The surface that the binder covers on its target, a nucleotidyltransferase from candidate-phyla bacteria, consists of two helical stretches and the short loop between them, where charged and nonpolar side chains lie close together. The binder is a 114-residue nanobody, and residues are numbered sequentially along each chain rather than by an antibody scheme. All structures and effects on binding described here are computed by a model, not measured.

Target sequence: MNNALESITDDFNKALNRLSEALELAPTRIHKDATIQRFEFCFELSWKTIKLFLNNQGIECKSPRDCFRRAADYGLIDNPARWFDFLDARNLIAHTYNIKTADKIYKKAAIFRKNAQKLLNELKEQ

Starting nanobody: QVQLVESGGGLVQAGGSLRLSCAASGSLANVDVAGWYRQAPGKQRELVAAINRNGNIEYADSVKGRFTLSRDNAKNTVYLQMNSLKPEDTAVYYCNVLRYPNYWGQGTQVTVSS

Modelled complex:
């Protein structure tokens, strides 16, 4: 039994639900800012869940980019380039947050939700 | 679990005023966003006003200068003061609280006659 993987996968699922709920609301500045915070948290859980899953398979990855590359090789995700785009969006939060970058991140968060749901479903099938 | 109960709706003549209240059964202290949406027959639900955790407030362009949103955390209540009402403000008004999970009230009807 792997309680650590189950626990982080549950946290990932909860974070994805919180992101989804925010995306259902009007895309105004206040709601976009709330969505972006939820995207940031959900994104961090997505790659850390991948990292723990791959580690349980004997595969180590040490960075988000490396983990997405290895996840694609393993078959957890279809396209690591798309996940690199999500990483770029996450990095804009930390370094260059303004109205233009917030709108860009919000659009990526909506795309991320769909891809993150697919990843979560794949992880549960394993 | 939080329940939201709207009150204060009704029928009013154009130019009149109404005050909507949204009473929450639990604390509003940790909500990301609280506010009001409205939905007229045959239209999509639209934002009217929202307040975030920091006290920043947004209004739809159509209601700016006429509506005032406020929050009383001690009473766990969000208010919408609606002045200079127009027939196009006629809708069901819904309270919304974004936290985990997202909460909606049952709605209160506002009808503005010309």

In the starting design, CDR3 lies against the target's Arg18, Glu21, Ala22, Leu25 and Arg38, the last of which also forms a salt bridge with CDR1. The target's stretch from Ala26 to His31 is shared among CDR1, CDR2 and the framework. Each variant is compared with the reference, the best design up to that point.

The first variant, Val33Ile/Asn102Leu, ranks higher than the starting design and becomes the reference. In CDR1, Ile33 rests on the target's Ile30 and His31, as valine does. In CDR3, Leu102 keeps the packing and backbone hydrogen bond to target Glu21 and also reaches target Leu25. Pairing two leucines plausibly buries more nonpolar surface, but this comparison cannot separate the two edits.

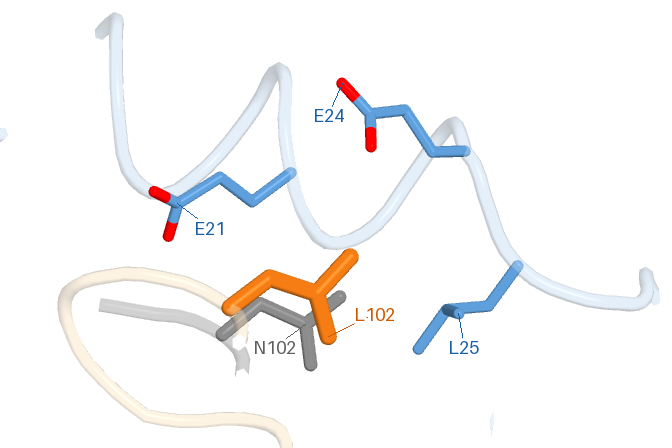
Asn102Leu beside target Glu21, Glu24 and Leu25, with the old side chain in gray, the new one in orange and target residues in blue. Each close-up shows one of several predicted models, with close polar atoms joined by dashes; a bond that most other predictions lack is treated as absent in the text.

Leu98Gly ranks far lower and is discarded. Leu98 of CDR3 lies against the target's Ala22, Leu25 and Arg38, whereas glycine only grazes Arg38. Contacts rearrange elsewhere too, with framework Tyr37 losing its hold on target Ala26. Removing the side chain probably leaves a gap against the helices and loosens CDR3.

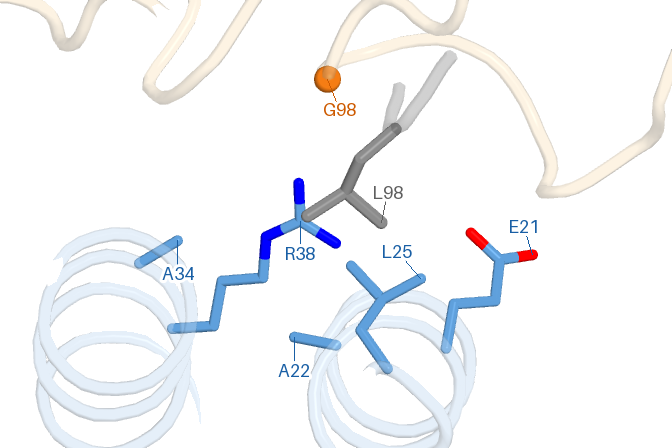
Leu98Gly with target Ala22, Leu25 and Arg38.

Ala50Val, in CDR2, also ranks far below the reference. Alanine scarcely reaches the target's Ile30 and His31, and valine presses on both, but the binder's Tyr37 loses its hydrogen bond to His31 and its Leu47 no longer touches that histidine. The branched side chain appears to gain its contacts by displacing more useful ones.

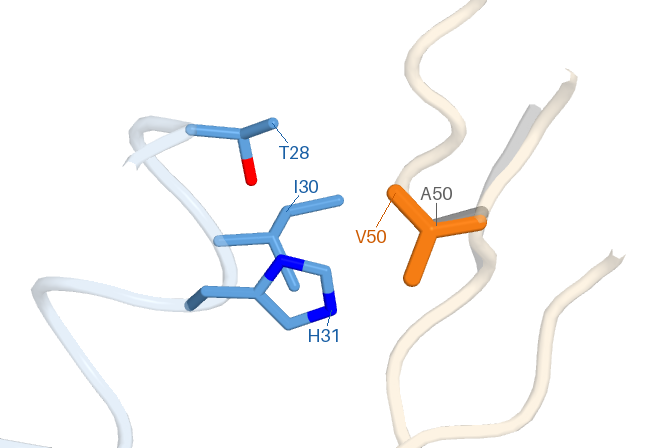
Ala50Val near target Thr28, Ile30 and His31.

With Ile33Asp, the design ranks far lower. The model cannot place this variant reliably, so its contacts are unknown. Isoleucine covers the target's Ile30 and His31, and a carboxylate in its place would probably have to shed water against a largely nonpolar surface.

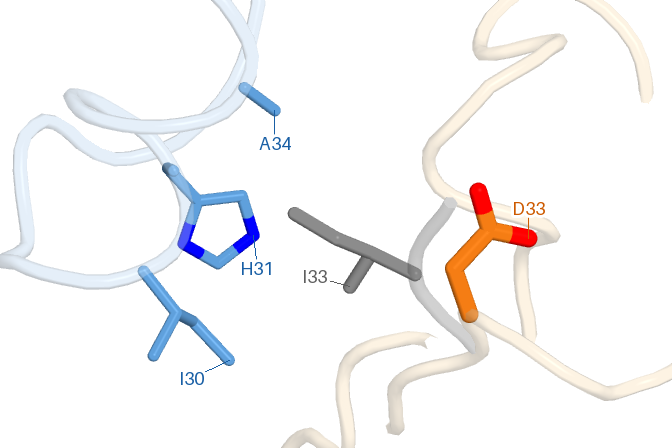
Ile33Asp laid onto the reference pose, with target Ile30, His31 and Ala34.

Leu102Tyr likewise ranks much lower. Leucine fits against the target's Glu21 and Leu25, while the tyrosine variant yields no dependable arrangement of the complex. The ring may be too large or rigid for this site, although no contacts are available to confirm it.

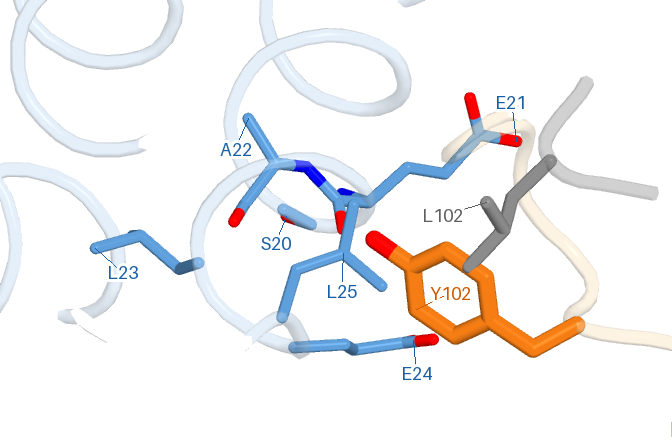
Leu102Tyr superimposed on the reference pose, alongside target Ser20 to Leu25.

Asn96Ser ranks lower, and the reference stands. Asn96 of CDR3 only brushes target Leu25, and serine makes no consistent contact. The binder's Tyr37 and Leu47 both leave target Ala26 and gain contacts with target His31 and Thr28, respectively. Position 96 may therefore act indirectly, through the seating of the framework.

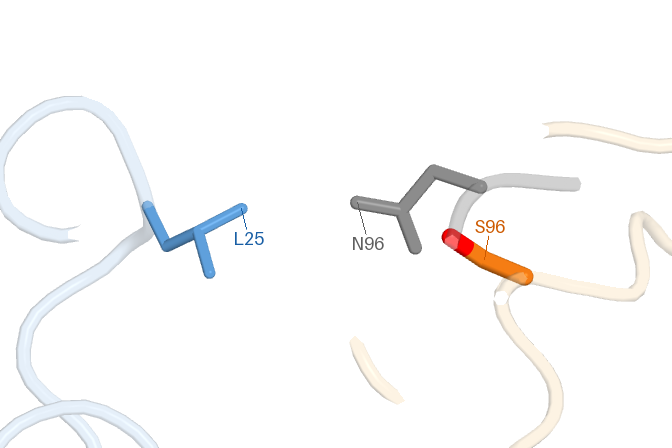
Asn96Ser next to target Leu25.

Tyr100Arg ranks higher and is carried forward. Tyr100 of CDR3 lies against target Arg18, whereas the new arginine only skims the target's Arg18, Glu21, Arg38 and Phe41. The binder's Pro101 now meets Arg18, and its Leu98 loses touch with target Ala22. These contacts do not readily explain the gain, particularly as the edit brings a positive charge near two target arginines.

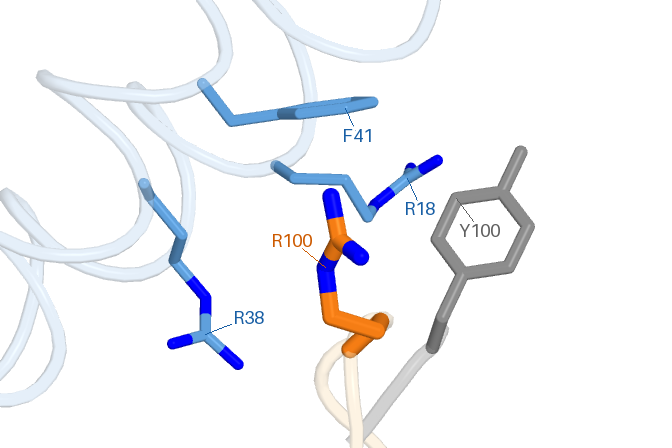
Tyr100Arg with target Arg18, Arg38 and Phe41, the earlier binder laid onto the new pose.

Asn96Leu ranks about level with the new reference and is not adopted. Leucine turns a glancing contact with target Leu25 into real packing, without any evident predicted benefit. Taken with the serine result, this suggests that position 96 needs a side chain of about asparagine's size more than it needs a particular polarity.

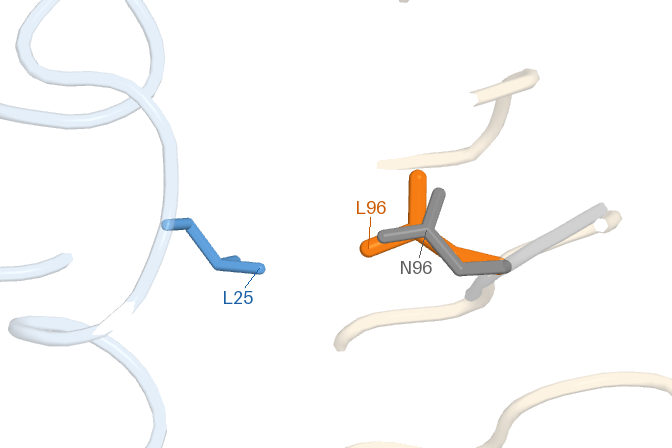
Asn96Leu next to target Leu25.

Pro101Glu ranks higher and gives the next reference. Proline simply rests against target Arg18; glutamate keeps that contact and adds a salt bridge. The binder's Arg100 also settles against Arg18, bringing like charges close, and its Ile33 gains a contact with target Ala34. The new charge pair is the likely source of the improvement and may offset repulsion between the two arginines.

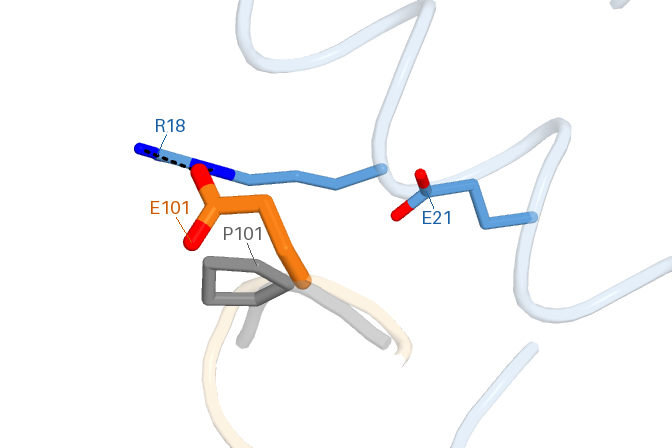
Pro101Glu with target Arg18 and Glu21.

The double edit Asn56Arg/Leu98Tyr ranks far lower. Position 56 of CDR2 hardly meets target Ile30 with either side chain. Leu98 contacts only target Arg38 in this reference, while tyrosine packs against the target's Ala22 and Arg38 and hydrogen bonds to Arg38 and the backbone of Arg18. However, the binder shifts, and its Glu101 loses the salt bridge to Arg18. The bulky ring may force this movement, although neither edit is tested alone.

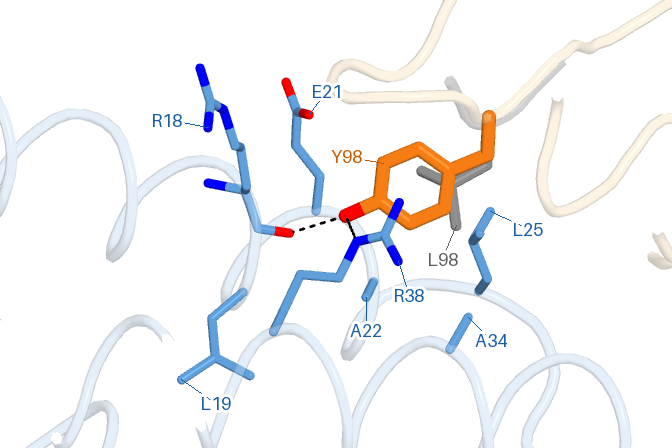
Leu98Tyr among target Arg18, Ala22, Leu25 and Arg38.

Glu58Tyr ranks far below the reference as well. Glu58 of CDR2 hydrogen bonds to target Thr28 and to the backbone of target Arg29 and Ile30, while also leaning on Ile30. Tyrosine replaces all this with packing against Thr28, and the binder's Tyr37 loses its hydrogen bond to target His31. A carboxylate is well suited to the exposed backbone amides at the start of a helix, a role that a phenol ring apparently cannot fill.

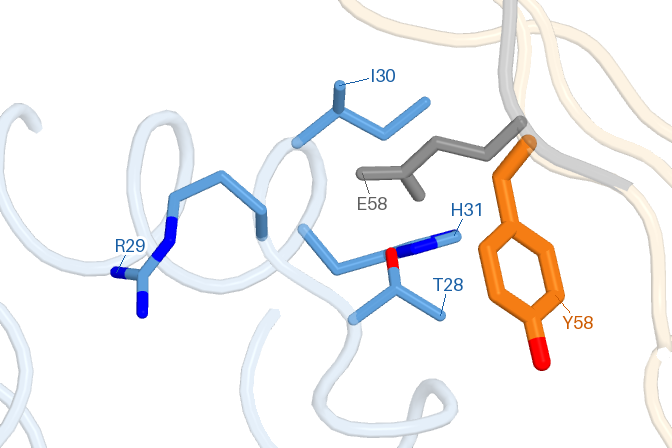
Glu58Tyr facing target Thr28, Arg29, Ile30 and His31.

Leu102Asn, which restores the starting residue, ranks much lower. Asparagine keeps the backbone hydrogen bond to target Glu21 and still touches both Glu21 and target Leu25, so the contacts alone say little about the drop. The likely difference is chemical, since a polar amide is a poorer partner for Leu25 than another leucine. This variant isolates one of the first two edits and shows that Leu102 matters in the present reference.

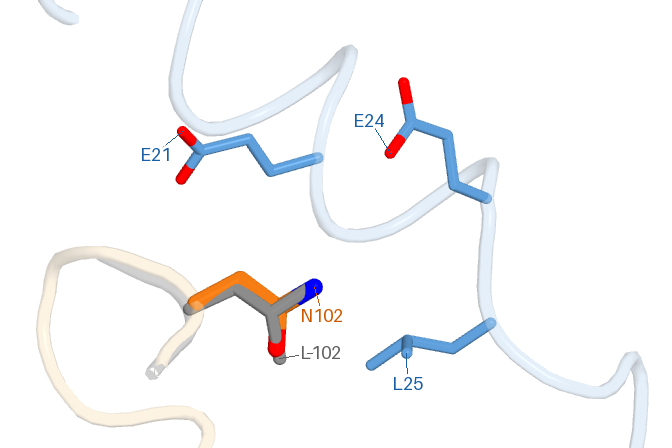
Leu102Asn beside target Glu21, Glu24 and Leu25.

For Tyr at position 100 and Ala at 102, the variant Arg100Tyr/Leu102Ala, the rank is again far lower. Tyrosine stays against target Arg18 without the like charge and makes a backbone hydrogen bond to target Arg38. Alanine keeps the backbone bond to target Glu21 but no longer packs against it or target Leu25, and the binder's Glu101 loses its salt bridge. Either edit could contribute, as the single edits at both positions suggest.

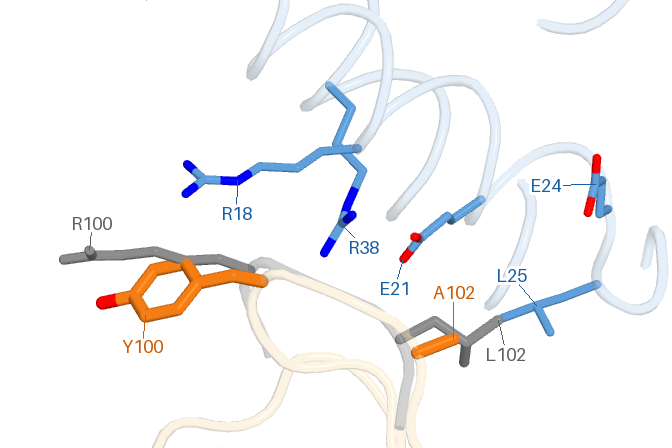
Arg100Tyr/Leu102Ala with target Arg18, Glu21, Leu25 and Arg38.

Glu58Arg ranks far lower. The placement of this variant is too uncertain for its contacts to be read. Arginine is longer than glutamate, opposite in charge and a hydrogen bond donor, so it probably cannot reproduce the bonds to target Thr28 and the adjoining backbone.

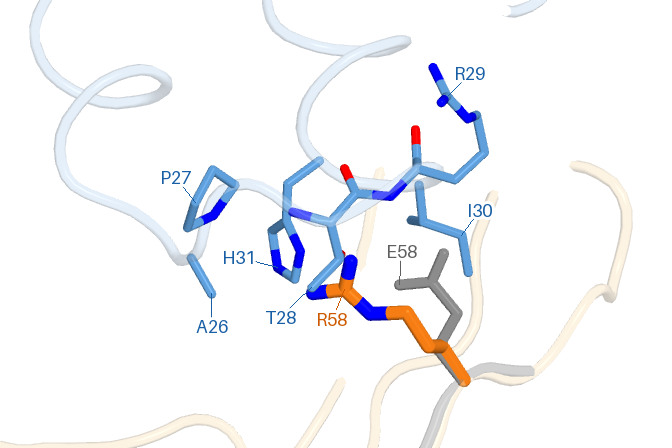
Glu58Arg laid onto the reference pose, near target Ala26 to His31.

Ile33Ser ranks lower than the reference. Serine hydrogen bonds to target His31 but gives up isoleucine's packing against the target's Ile30, His31 and Ala34. Meanwhile the binder's Tyr37 loses its own hydrogen bond to His31, and its Leu47 loses contact with the same residue. As with aspartate, though less severely, a polar group seems a poor substitute for nonpolar cover here.

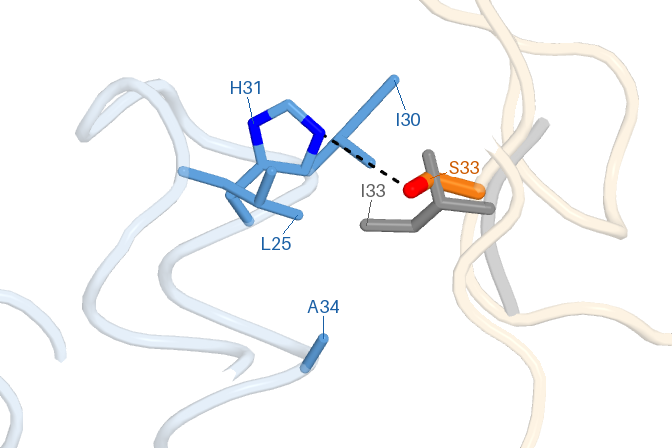
Ile33Ser with target Leu25, Ile30, His31 and Ala34.

Ala50Val/Glu58Asp ranks much lower. Val50 presses on target His31, which alanine only grazes, while Asp58 still touches target Ile30 but makes none of glutamate's hydrogen bonds. Aspartate has the same charge and is apparently too short to reach. Because Ala50Val alone is already very costly in an earlier reference, the share due to Glu58Asp is unknown.

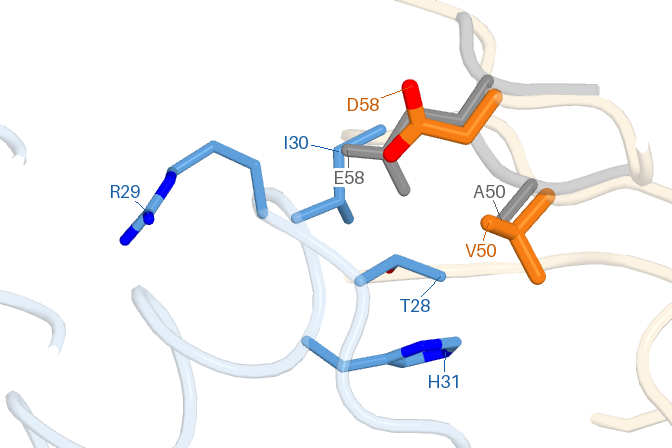
Ala50Val/Glu58Asp near target Thr28, Arg29, Ile30 and His31.

Ile33Asn/Glu58Leu ranks far lower and leaves the reference unchanged. No trustworthy structure of the complex emerges. The variant puts a polar amide where isoleucine covers target Ile30, and a hydrocarbon where glutamate bonds to the target backbone. Both changes are plausibly harmful, but their effects cannot be told apart.

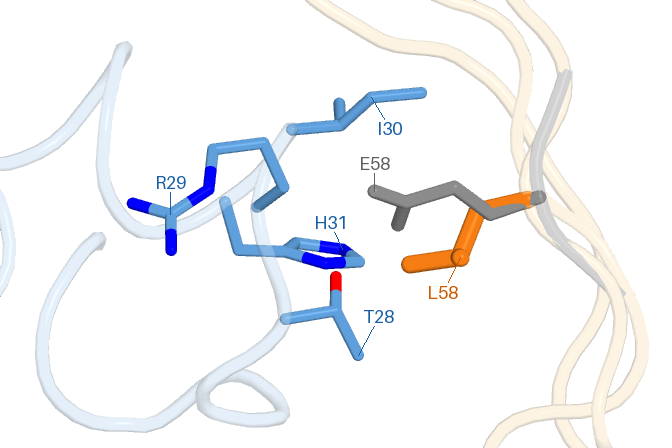
Glu58Leu superimposed on the reference pose, with target Thr28 to His31.

The best design overall is therefore Val33Ile/Tyr100Arg/Pro101Glu/Asn102Leu. It ranks far higher than the starting nanobody, and its interface is predicted with confidence.

Final nanobody: QVQLVESGGGLVQAGGSLRLSCAASGSLANVDIAGWYRQAPGKQRELVAAINRNGNIEYADSVKGRFTLSRDNAKNTVYLQMNSLKPEDTAVYYCNVLRRELYWGQGTQVTVSS

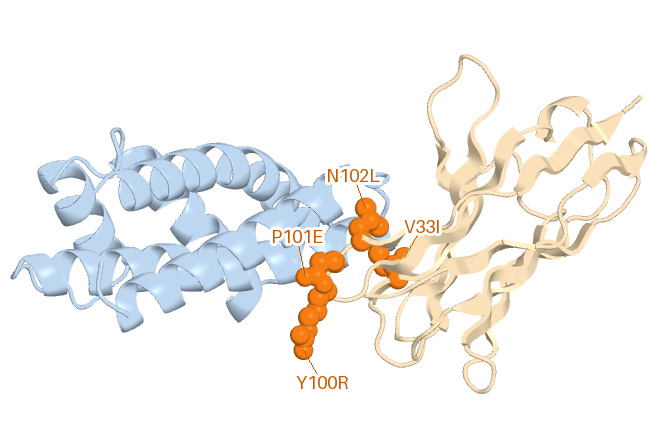
The final complex, with the target in pale blue, the binder in pale orange and the side chains that differ from the start as orange spheres.

Around the target's loop and the helix that follows it, the predictions favor glutamate at binder position 58, with the reach to hydrogen bond to target Thr28 and the neighboring backbone. They also favor a nonpolar side chain at 33 over the target's Ile30, His31 and Ala34, although isoleucine's advantage over valine is not established, and a small alanine at 50, which seems to let framework Tyr37 and Leu47 sit against the target's Ala26 and His31. The binder's Asp32, paired with target Arg38, and its Trp104, against target Leu25, also belong to the modelled interface but are untested.

In CDR3, the predictions favor leucine at 98 against target Arg38, leucine at 102 against target Glu21 and Leu25, and glutamate at 101 to pair with target Arg18. Arginine is preferred to tyrosine at 100 for unclear reasons, and 96 accepts asparagine or leucine better than serine. The changes to avoid are polar residues at 33, added bulk at 50, replacement of Glu58, and exchange of the leucine at 98 or 102 for something much smaller or aromatic or, at 102, polar. On this surface, new contacts that come at the expense of existing hydrogen bonds or salt bridges are generally not expected to improve binding.